The target is a bacterial fluoroacetyl-CoA-specific thioesterase-like domain-containing protein: MRPGLKVGLTVDMPARVERHMKPHLQGQVKHPLYATWAMVYHMETVSRMLLAPYLEAHEEAVGGGVLVKHLRPARVGAPLHVVARLVRVRGGRVYTRTEVHSRGRKLGEGSVLQVVMTRSRFAKLLKEAR

The starting antibody Fv, with heavy (HC) and light (LC) chains each numbered sequentially: VH: QVQLQESGPGLVKPSETLSLTCTVSGFGNRIGFIHWVRQAPGKGLEWLGVIFLPVNIKYNTPFTSRLTISVDTSKNQFSLKLSSVTAADTAVYYCARLIDWYFAHWGQGTLVTVSS VL: EIVLTQSPDFQSVTPKEKVTITCRASQSISEDVHWYQQKPDQSPKLLIKHANQLESGIPSRFSGSGSGTDFTLTINSLEAEDAATYYCQQSYNSPTTFGQGTKLEIK

Predicted complex (target, then binder):
């Protein structure tokens, strides 16, 4: 990883609750509300935006885990403000704290783990996944 | 604290390319989205486009054929190029940082005049 | 694109009076309106975000209201320094657009 990936680094990402970002649950529900799975998608996206500039050409990063608390609802169409803050880097493991807000109101918070590895190591994982 | 400053030539001839740079300081630990907005003399504000770090770009529809927005992250410099300019492109050009869908920080603006 | 129409275009006002500026959207845009002040030869300055949220450091005489298509910026007791042009901005749809402006001058 390139230098400059330090604890405290923060990224702000504007987003919006798109029409498909509602609960599907294999057709069990059709709430016009911001789904928890979409919140996870946003948290991973902003965390990748934070990390991506510091990946070298021979490196790749994959998701290692997500914790999420969905605190408040928002409707489809709501504007979002998604924030990631770097809290720990250890042995290729990159940990971010994340928050999602709409119009200044916190909708959720979470933590994201990304695992940085070589592209050759990643290629081995792809073969194992068959 | 984020600070933005536009720079570039104040006079551009018709049919040539307008080229501007926005230098961002206070970039430090907080990364946002840089937008370009212009204002013709005595007129309102017009959004031109945005670059999302690391590399996502959107342009206002009328400008898609003439406008190029780019970034040099090593220098914290954002660039705007507008080709085939006419007198209608005479304006003060701003770079601005968007936070939570509003423009929280603006540069001082730079006037570009398109004239023979 | 969404057109924002401000009213009035121009108003000459007396200090300490209440001033109301309106912004009407060509379609419903929820609360996704922001207000800016621009003094001559200066860049815009954010006043109100998300229709009714006062920006930090902005005097409490400024307030915003509205949702849907009709929005209002209010200056409760005008001061001489409030002479400026005021703009609304919508962030509901791309491209983001601005109203044509409302110029306030002091009598």
């Amino acid at each position: 990883m390139r230098p400059g990936l330090k604890v405290g680094l923060t990224v702000d990402m504007p987003a919006r609750v798109e029409r498909h970002m509602k609960p599907h649950l294999q057709g069990q529900v059709k709430h016009p509300l911001y789904a928890t799975w979409a919140m996870v998608y946003h948290m991973e996206t902003v965390s990748r935006m934070l990390l991506a500039p510091y990946l070298e050409a021979h490196e790749e990063a994959v998701g290692g885990g997500v914790l999420v608390k969905h605190l408040r609802p928002a409707r489809v169409g709501a504007p979002l403000h998604v924030v990631a803050r770097l809290v720990r880097v250890r042995g290729g493991r990159v940990y971010t704290r994340t928050e999602v807000h709409s119009r200044g109101r916190k909708l959720g918070e979470g933590s994201v783990l990304q695992v940085v590895m070589t592209r050759s190591r990643f290629a081995k994982l792809l073969k194992e996944a068959r | 604290q984020v600070q933005l400053q536009e720079s570039g030539p104040g006079l551009v001839k018709p049919s040539e390319t307008l080229s501007l740079t926005c230098t961002v300081s206070g970039f430090g630990n907080r990364i946002g989205f840089i937008h370009w907005v212009r204002q013709a003399p005595g007129k309102g504000l017009e959004w031109l486009g945005v670059i999302f770090l690391p590399v996502n770009i959107k342009y206002n529809t009328p400008f898609t054929s003439r406008l190029t927005i780019s970034v040099d992250t090593s220098k914290n410099q954002f660039s705007l190029k507008l080709s085939s300019v006419t007198a209608a492109d005479t304006a003060v050009y701003y770079c601005a940082r968007l936070i939570d869908w509003y423009f929280a920080h603006w540069g001082q603006g730079t006037l570009v005049t398109v004239s023979s | 694109e969404i057109v924002l129409t401000q009213s009035p275009d121009f108003q000459s006002v007396t200090p300490k009076e209440k001033v109301t500026i309106t912004c009407r959207a060509s379609q419903s845009i929820s609360e996704d309106v922001h207000w800016y002040q621009q003094k001559p030869d200066q860049s815009p300055k954010l006043l109100i975000k998300h229709a009714n949220q006062l920006e930090s450091g902005i005097p409490s005489r400024f307030s915003g209201s509205g949702s849907g298509t009709d929005f209002t910026l209010t200056i409760n007791s005008l001061e001489a320094e409030d002479a400026a042009t005021y703009y609304c901005q919508q962030s509901y749809n791309s491209p983001t657009t601005f109203g044509q402006g409302t110029k306030l001058e002091i009598k």

Every structure and effect on binding here comes from computation, not experiment.

Problem: On a budget that only covers improved binding, does LC E31W/H50Q qualify?

Solution: It doesn't; predicted binding drops sharply. LC His50 originally rests against target Arg103, which LC Glu31 grazes. The edited antibody cannot be placed reliably, so its contacts offer no explanation.

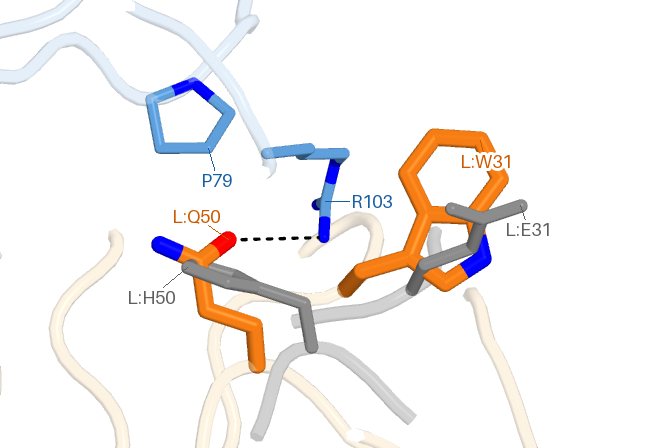
LC E31W/H50Q near target Pro79 and Arg103, with old side chains gray, new ones orange and target residues blue. Each close-up shows one of several predicted models, with close polar atoms joined by dashes; the description keeps to bonds found in a majority of the models.

Problem: True or false: HC I31R/D100E with LC S91Q strengthens binding.

Solution: True, predicted binding improves, and this becomes the working design. Where HC Asp100 meets only target His81, Glu100 also lies against Pro79, Leu80 and Ser102 and hydrogen-bonds to the Arg103 backbone. Its extra reach plausibly helps, though the edits share the credit. HC Arg31 and LC Gln91 preserve their predecessors' backbone hydrogen bonds.

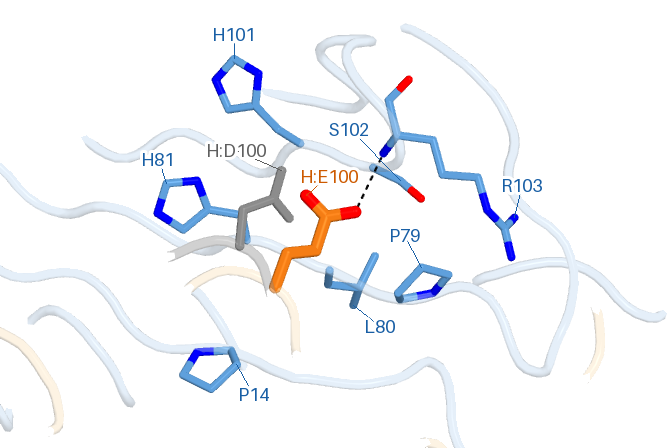
HC D100E beside target Pro79, His81 and Arg103.

Problem: Does HC W101F with LC S30Q help or harm binding?

Solution: It helps, by prediction, and both edits carry forward. HC Phe101 gives up tryptophan's hydrogen bond to target Ala15 but still covers Pro14, Ala15 and Pro79, and adds Arg16. A smaller ring apparently suffices. LC Gln30 reaches target Gly77, whereas serine only brushes Arg103.

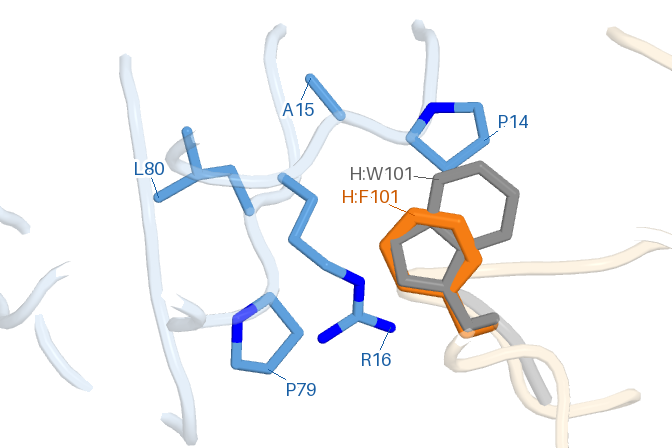
HC W101F among target Pro14, Ala15, Arg16 and Pro79.

Problem: Would HC F33P/P54N/L98N count as affinity maturation?

Solution: Yes, modelled affinity rises, and all three join the working design. HC Pro33 sits on target Pro14, replacing phenylalanine's contacts with Met13 and Met49, while both new asparagines make only glancing contact. The benefit may be indirect: HC Arg30 gains a salt bridge and HC Arg31 a backbone hydrogen bond to target Asp12, and HC Phe52 picks up target Val11.

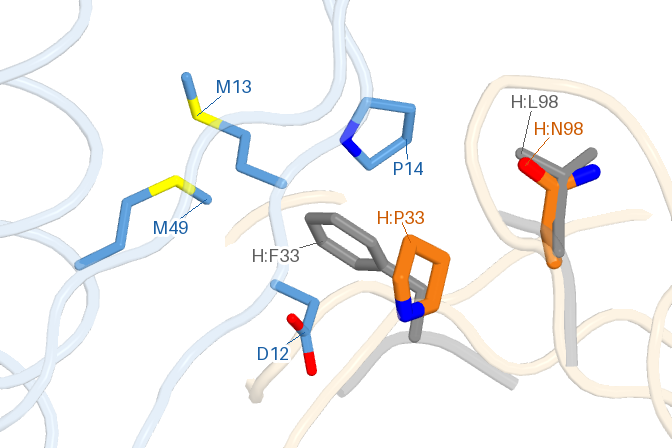
HC F33P/L98N near target Met13, Pro14 and Met49.

Problem: Is HC R30L/E100M with LC D32F a stronger binder, a weaker one, or no change?

Solution: A much weaker predicted binder, so the working design stands. Three charged side chains turn hydrophobic. HC 30 loses its salt bridge to target Asp12, LC 32 its bridges to target Arg16 and Arg103, and HC 100 its hydrogen bond. Nonpolar contact seems a poor substitute.

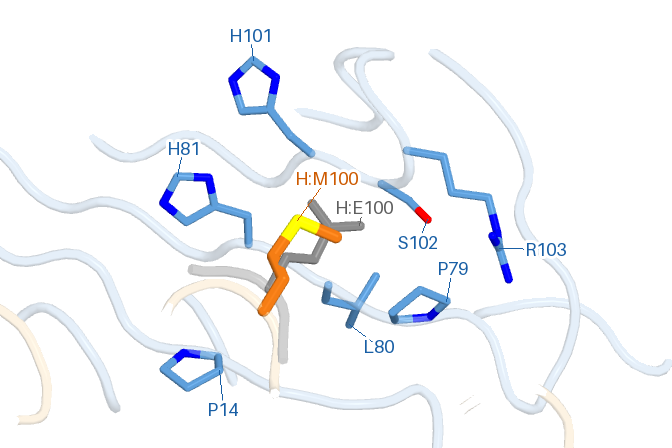
HC E100M with target Pro79, Leu80 and His81.

Problem: If only improvements are worth paying for, does HC F52R/E100M make the cut?

Solution: No; computed binding falls steeply. HC Phe52 spans target Val11, Asp12, Met13 and Met49, but arginine merely skims Met49, probably a poor match for this largely greasy patch. HC Met100 keeps glutamate's neighbors without its hydrogen bond.

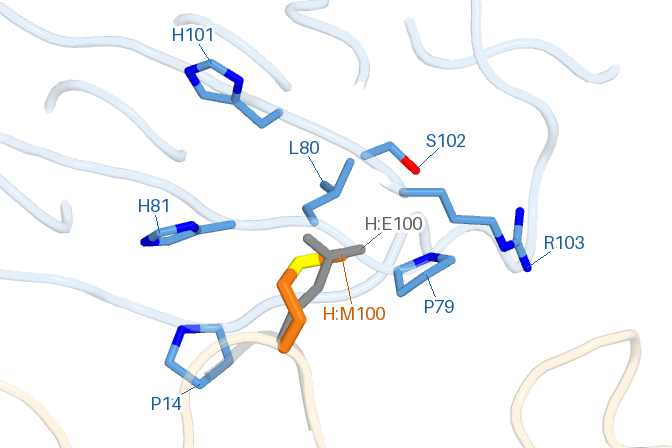
HC E100M beside target His81, Ser102 and Arg103.

Problem: True or false: HC R30N/E100L with LC E31D tightens binding.

Solution: False; predicted binding gets far weaker. LC Asp31 retains the salt bridge to target Arg103, but LC Asp32 loses its own. Neutral HC Asn30 cannot form a salt bridge with target Asp12, and HC Leu100 lets go of target Ser102 and Arg103.

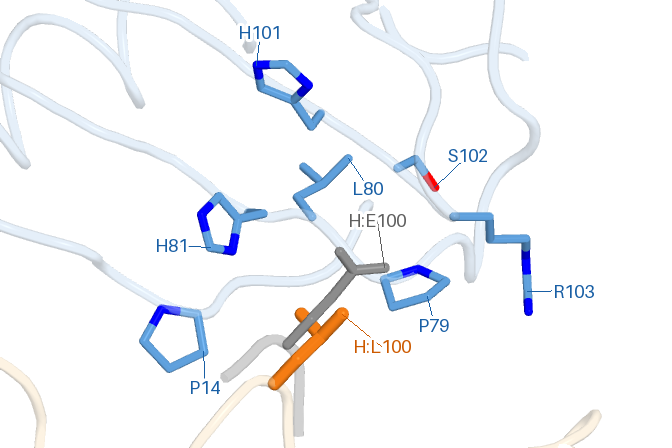
HC E100L near target Pro79, His81 and Arg103.

Problem: Plainly put, does HC R30H with LC Q30V/Y92E help or harm?

Solution: It harms predicted binding. HC His30 offers target Asp12 a hydrogen bond in place of a salt bridge. LC Val30 lacks the amide that glutamine now uses to bond to the target Val76 backbone, and LC Glu92 drops a backbone hydrogen bond to target Arg16.

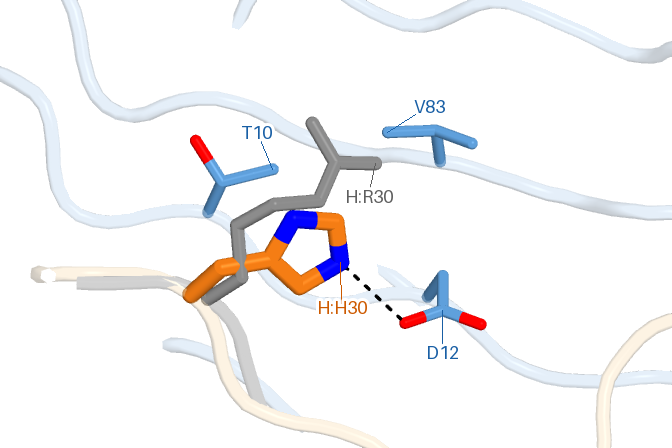
HC R30H beside target Thr10 and Asp12.

Problem: Is HC G32L/F52M an affinity-maturing change?

Solution: No, it erodes modelled affinity. HC Leu32 presses on target Asp12, which glycine scarcely meets, and HC Arg97 loses its salt bridge there, perhaps through crowding. HC Met52 holds target Met13 and Met49 but misses Val11 and Asp12.

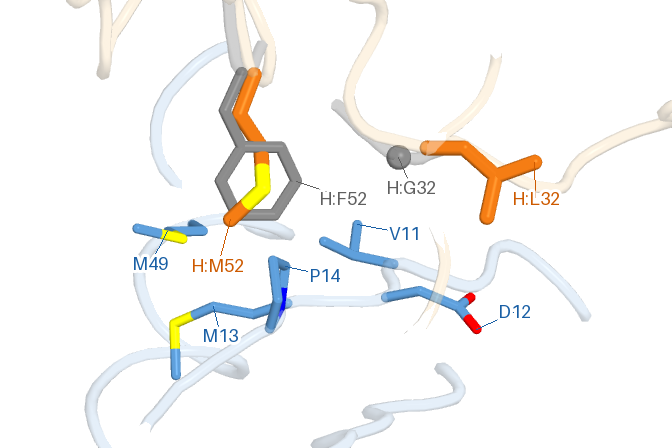
HC G32L/F52M among target Val11, Asp12, Met13 and Met49.

Problem: Where does HC N98L/I99N with LC H50E belong: stronger, weaker or unchanged?

Solution: Far weaker, by prediction. HC Leu98 regains target Pro14, and LC Glu50 forms a salt bridge with target Arg103. However, histidine's packing against target Pro79 and Arg103 disappears, and HC Glu100 slips off target Pro79, Leu80 and Ser102. Those losses may outweigh the new charge pair.

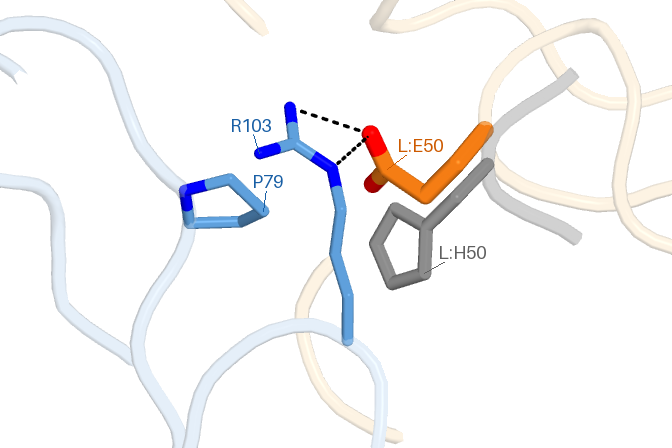
LC H50E with target Pro79 and Arg103.

Problem: Does HC P33L with LC H50A earn a place in a budget reserved for better binders?

Solution: It doesn't; expected binding plunges. HC Leu33 contacts target Pro14 as proline does, while little LC Ala50 abandons target Pro79 and hardly reaches Arg103. That suggests the missing histidine ring matters, although losing proline's rigidity could also contribute.

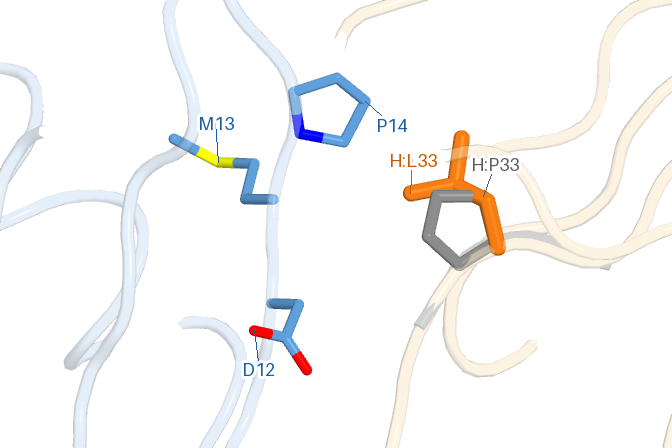
HC P33L near target Asp12, Met13 and Pro14.

Problem: True or false: HC V55Q/E100D with LC Y92R improves binding.

Solution: False; computed binding weakens greatly. The shorter HC Asp100 only brushes the site glutamate fills. LC Arg92 gains a hydrogen bond to target Gly77 but brings positive charge close to target Arg16 and Arg103. HC Gln55 finds no stable partner where valine grazes target Met49, and nearby HC Phe52 loses most of its contacts.

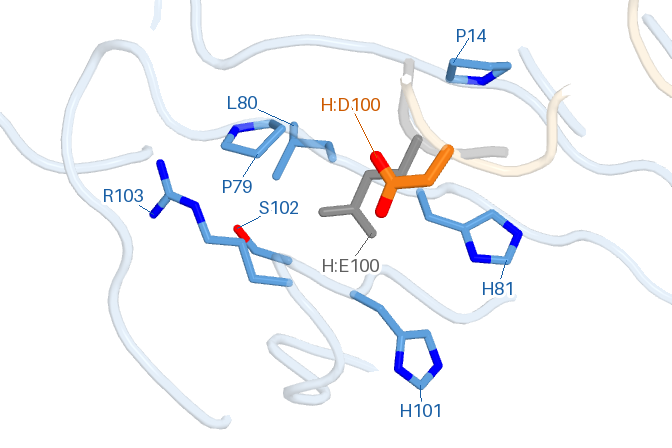
HC E100D beside target Pro14, Pro79, His81 and Arg103.

Problem: Is HC N29V/R31F/G32Y a help or a hindrance?

Solution: A hindrance; predicted binding declines. The backbone hydrogen bonds to target Thr10 and Asp12 survive, but HC Val29 loses asparagine's contact with target Leu9. HC Tyr32 leans on target Asp12 and, as with leucine, the HC Arg97 salt bridge vanishes, again suggesting crowding.

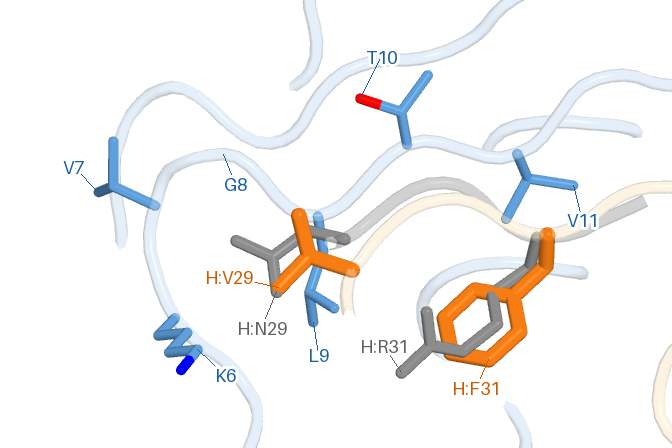
HC N29V/R31F along target Leu9, Thr10 and Val11.

Problem: Does HC F52L/F101T with LC Q30N mature affinity?

Solution: No, modelled affinity falls. Each smaller side chain covers less: HC Leu52 misses target Val11 and Asp12, HC Thr101 leaves target Pro14 and Ala15, and LC Asn30 loses the bond to target Val76. Both LC salt bridges to target Arg103 also break.

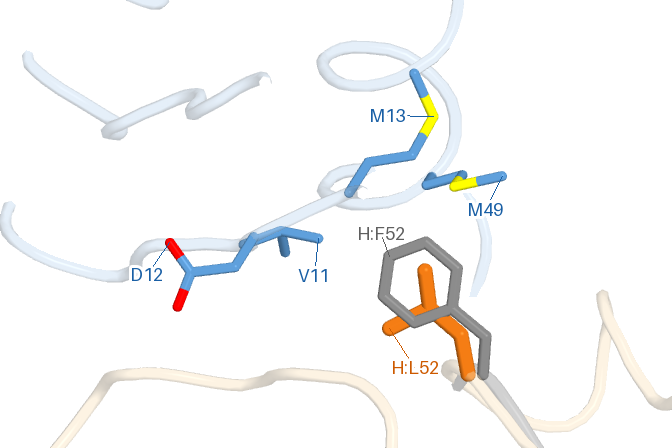
HC F52L among target Val11, Asp12, Met13 and Met49.

The best design combines HC I31R/F33P/P54N/L98N/D100E/W101F with LC S30Q/S91Q and is predicted to bind far better than the start: VH: QVQLQESGPGLVKPSETLSLTCTVSGFGNRRGPIHWVRQAPGKGLEWLGVIFLNVNIKYNTPFTSRLTISVDTSKNQFSLKLSSVTAADTAVYYCARNIEFYFAHWGQGTLVTVSS VL: EIVLTQSPDFQSVTPKEKVTITCRASQSIQEDVHWYQQKPDQSPKLLIKHANQLESGIPSRFSGSGSGTDFTLTINSLEAEDAATYYCQQQYNSPTTFGQGTKLEIK

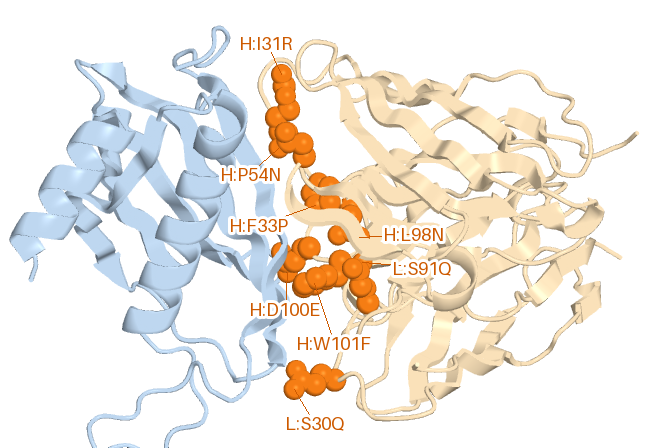
The final complex, with the target pale blue, the binder pale orange and changed side chains as orange spheres.

So what does this target want? Because the edits come in groups, each preference is an inference. Along the target's Thr10 to Asp12 strand, the predictions favor backbone pairing from HC 29 and 31, arginines at HC 30 and 97, and a glycine leaving room at HC 32. They favor aromatic rings at HC 52, over target Val11, Met13 and Met49, and at HC 101, against target Pro14 and Pro79.

Around target Arg16 and Arg103, they favor acids at LC 31 and 32 and histidine at LC 50. Glutamate at HC 100 and glutamine at LC 30 supply both the length and the polarity to bond with the target backbone. Designs fare worse in the predictions when they shorten those side chains, strip out the rings, trade salt bridges for hydrophobic contact, or put positive charge beside the target's arginines.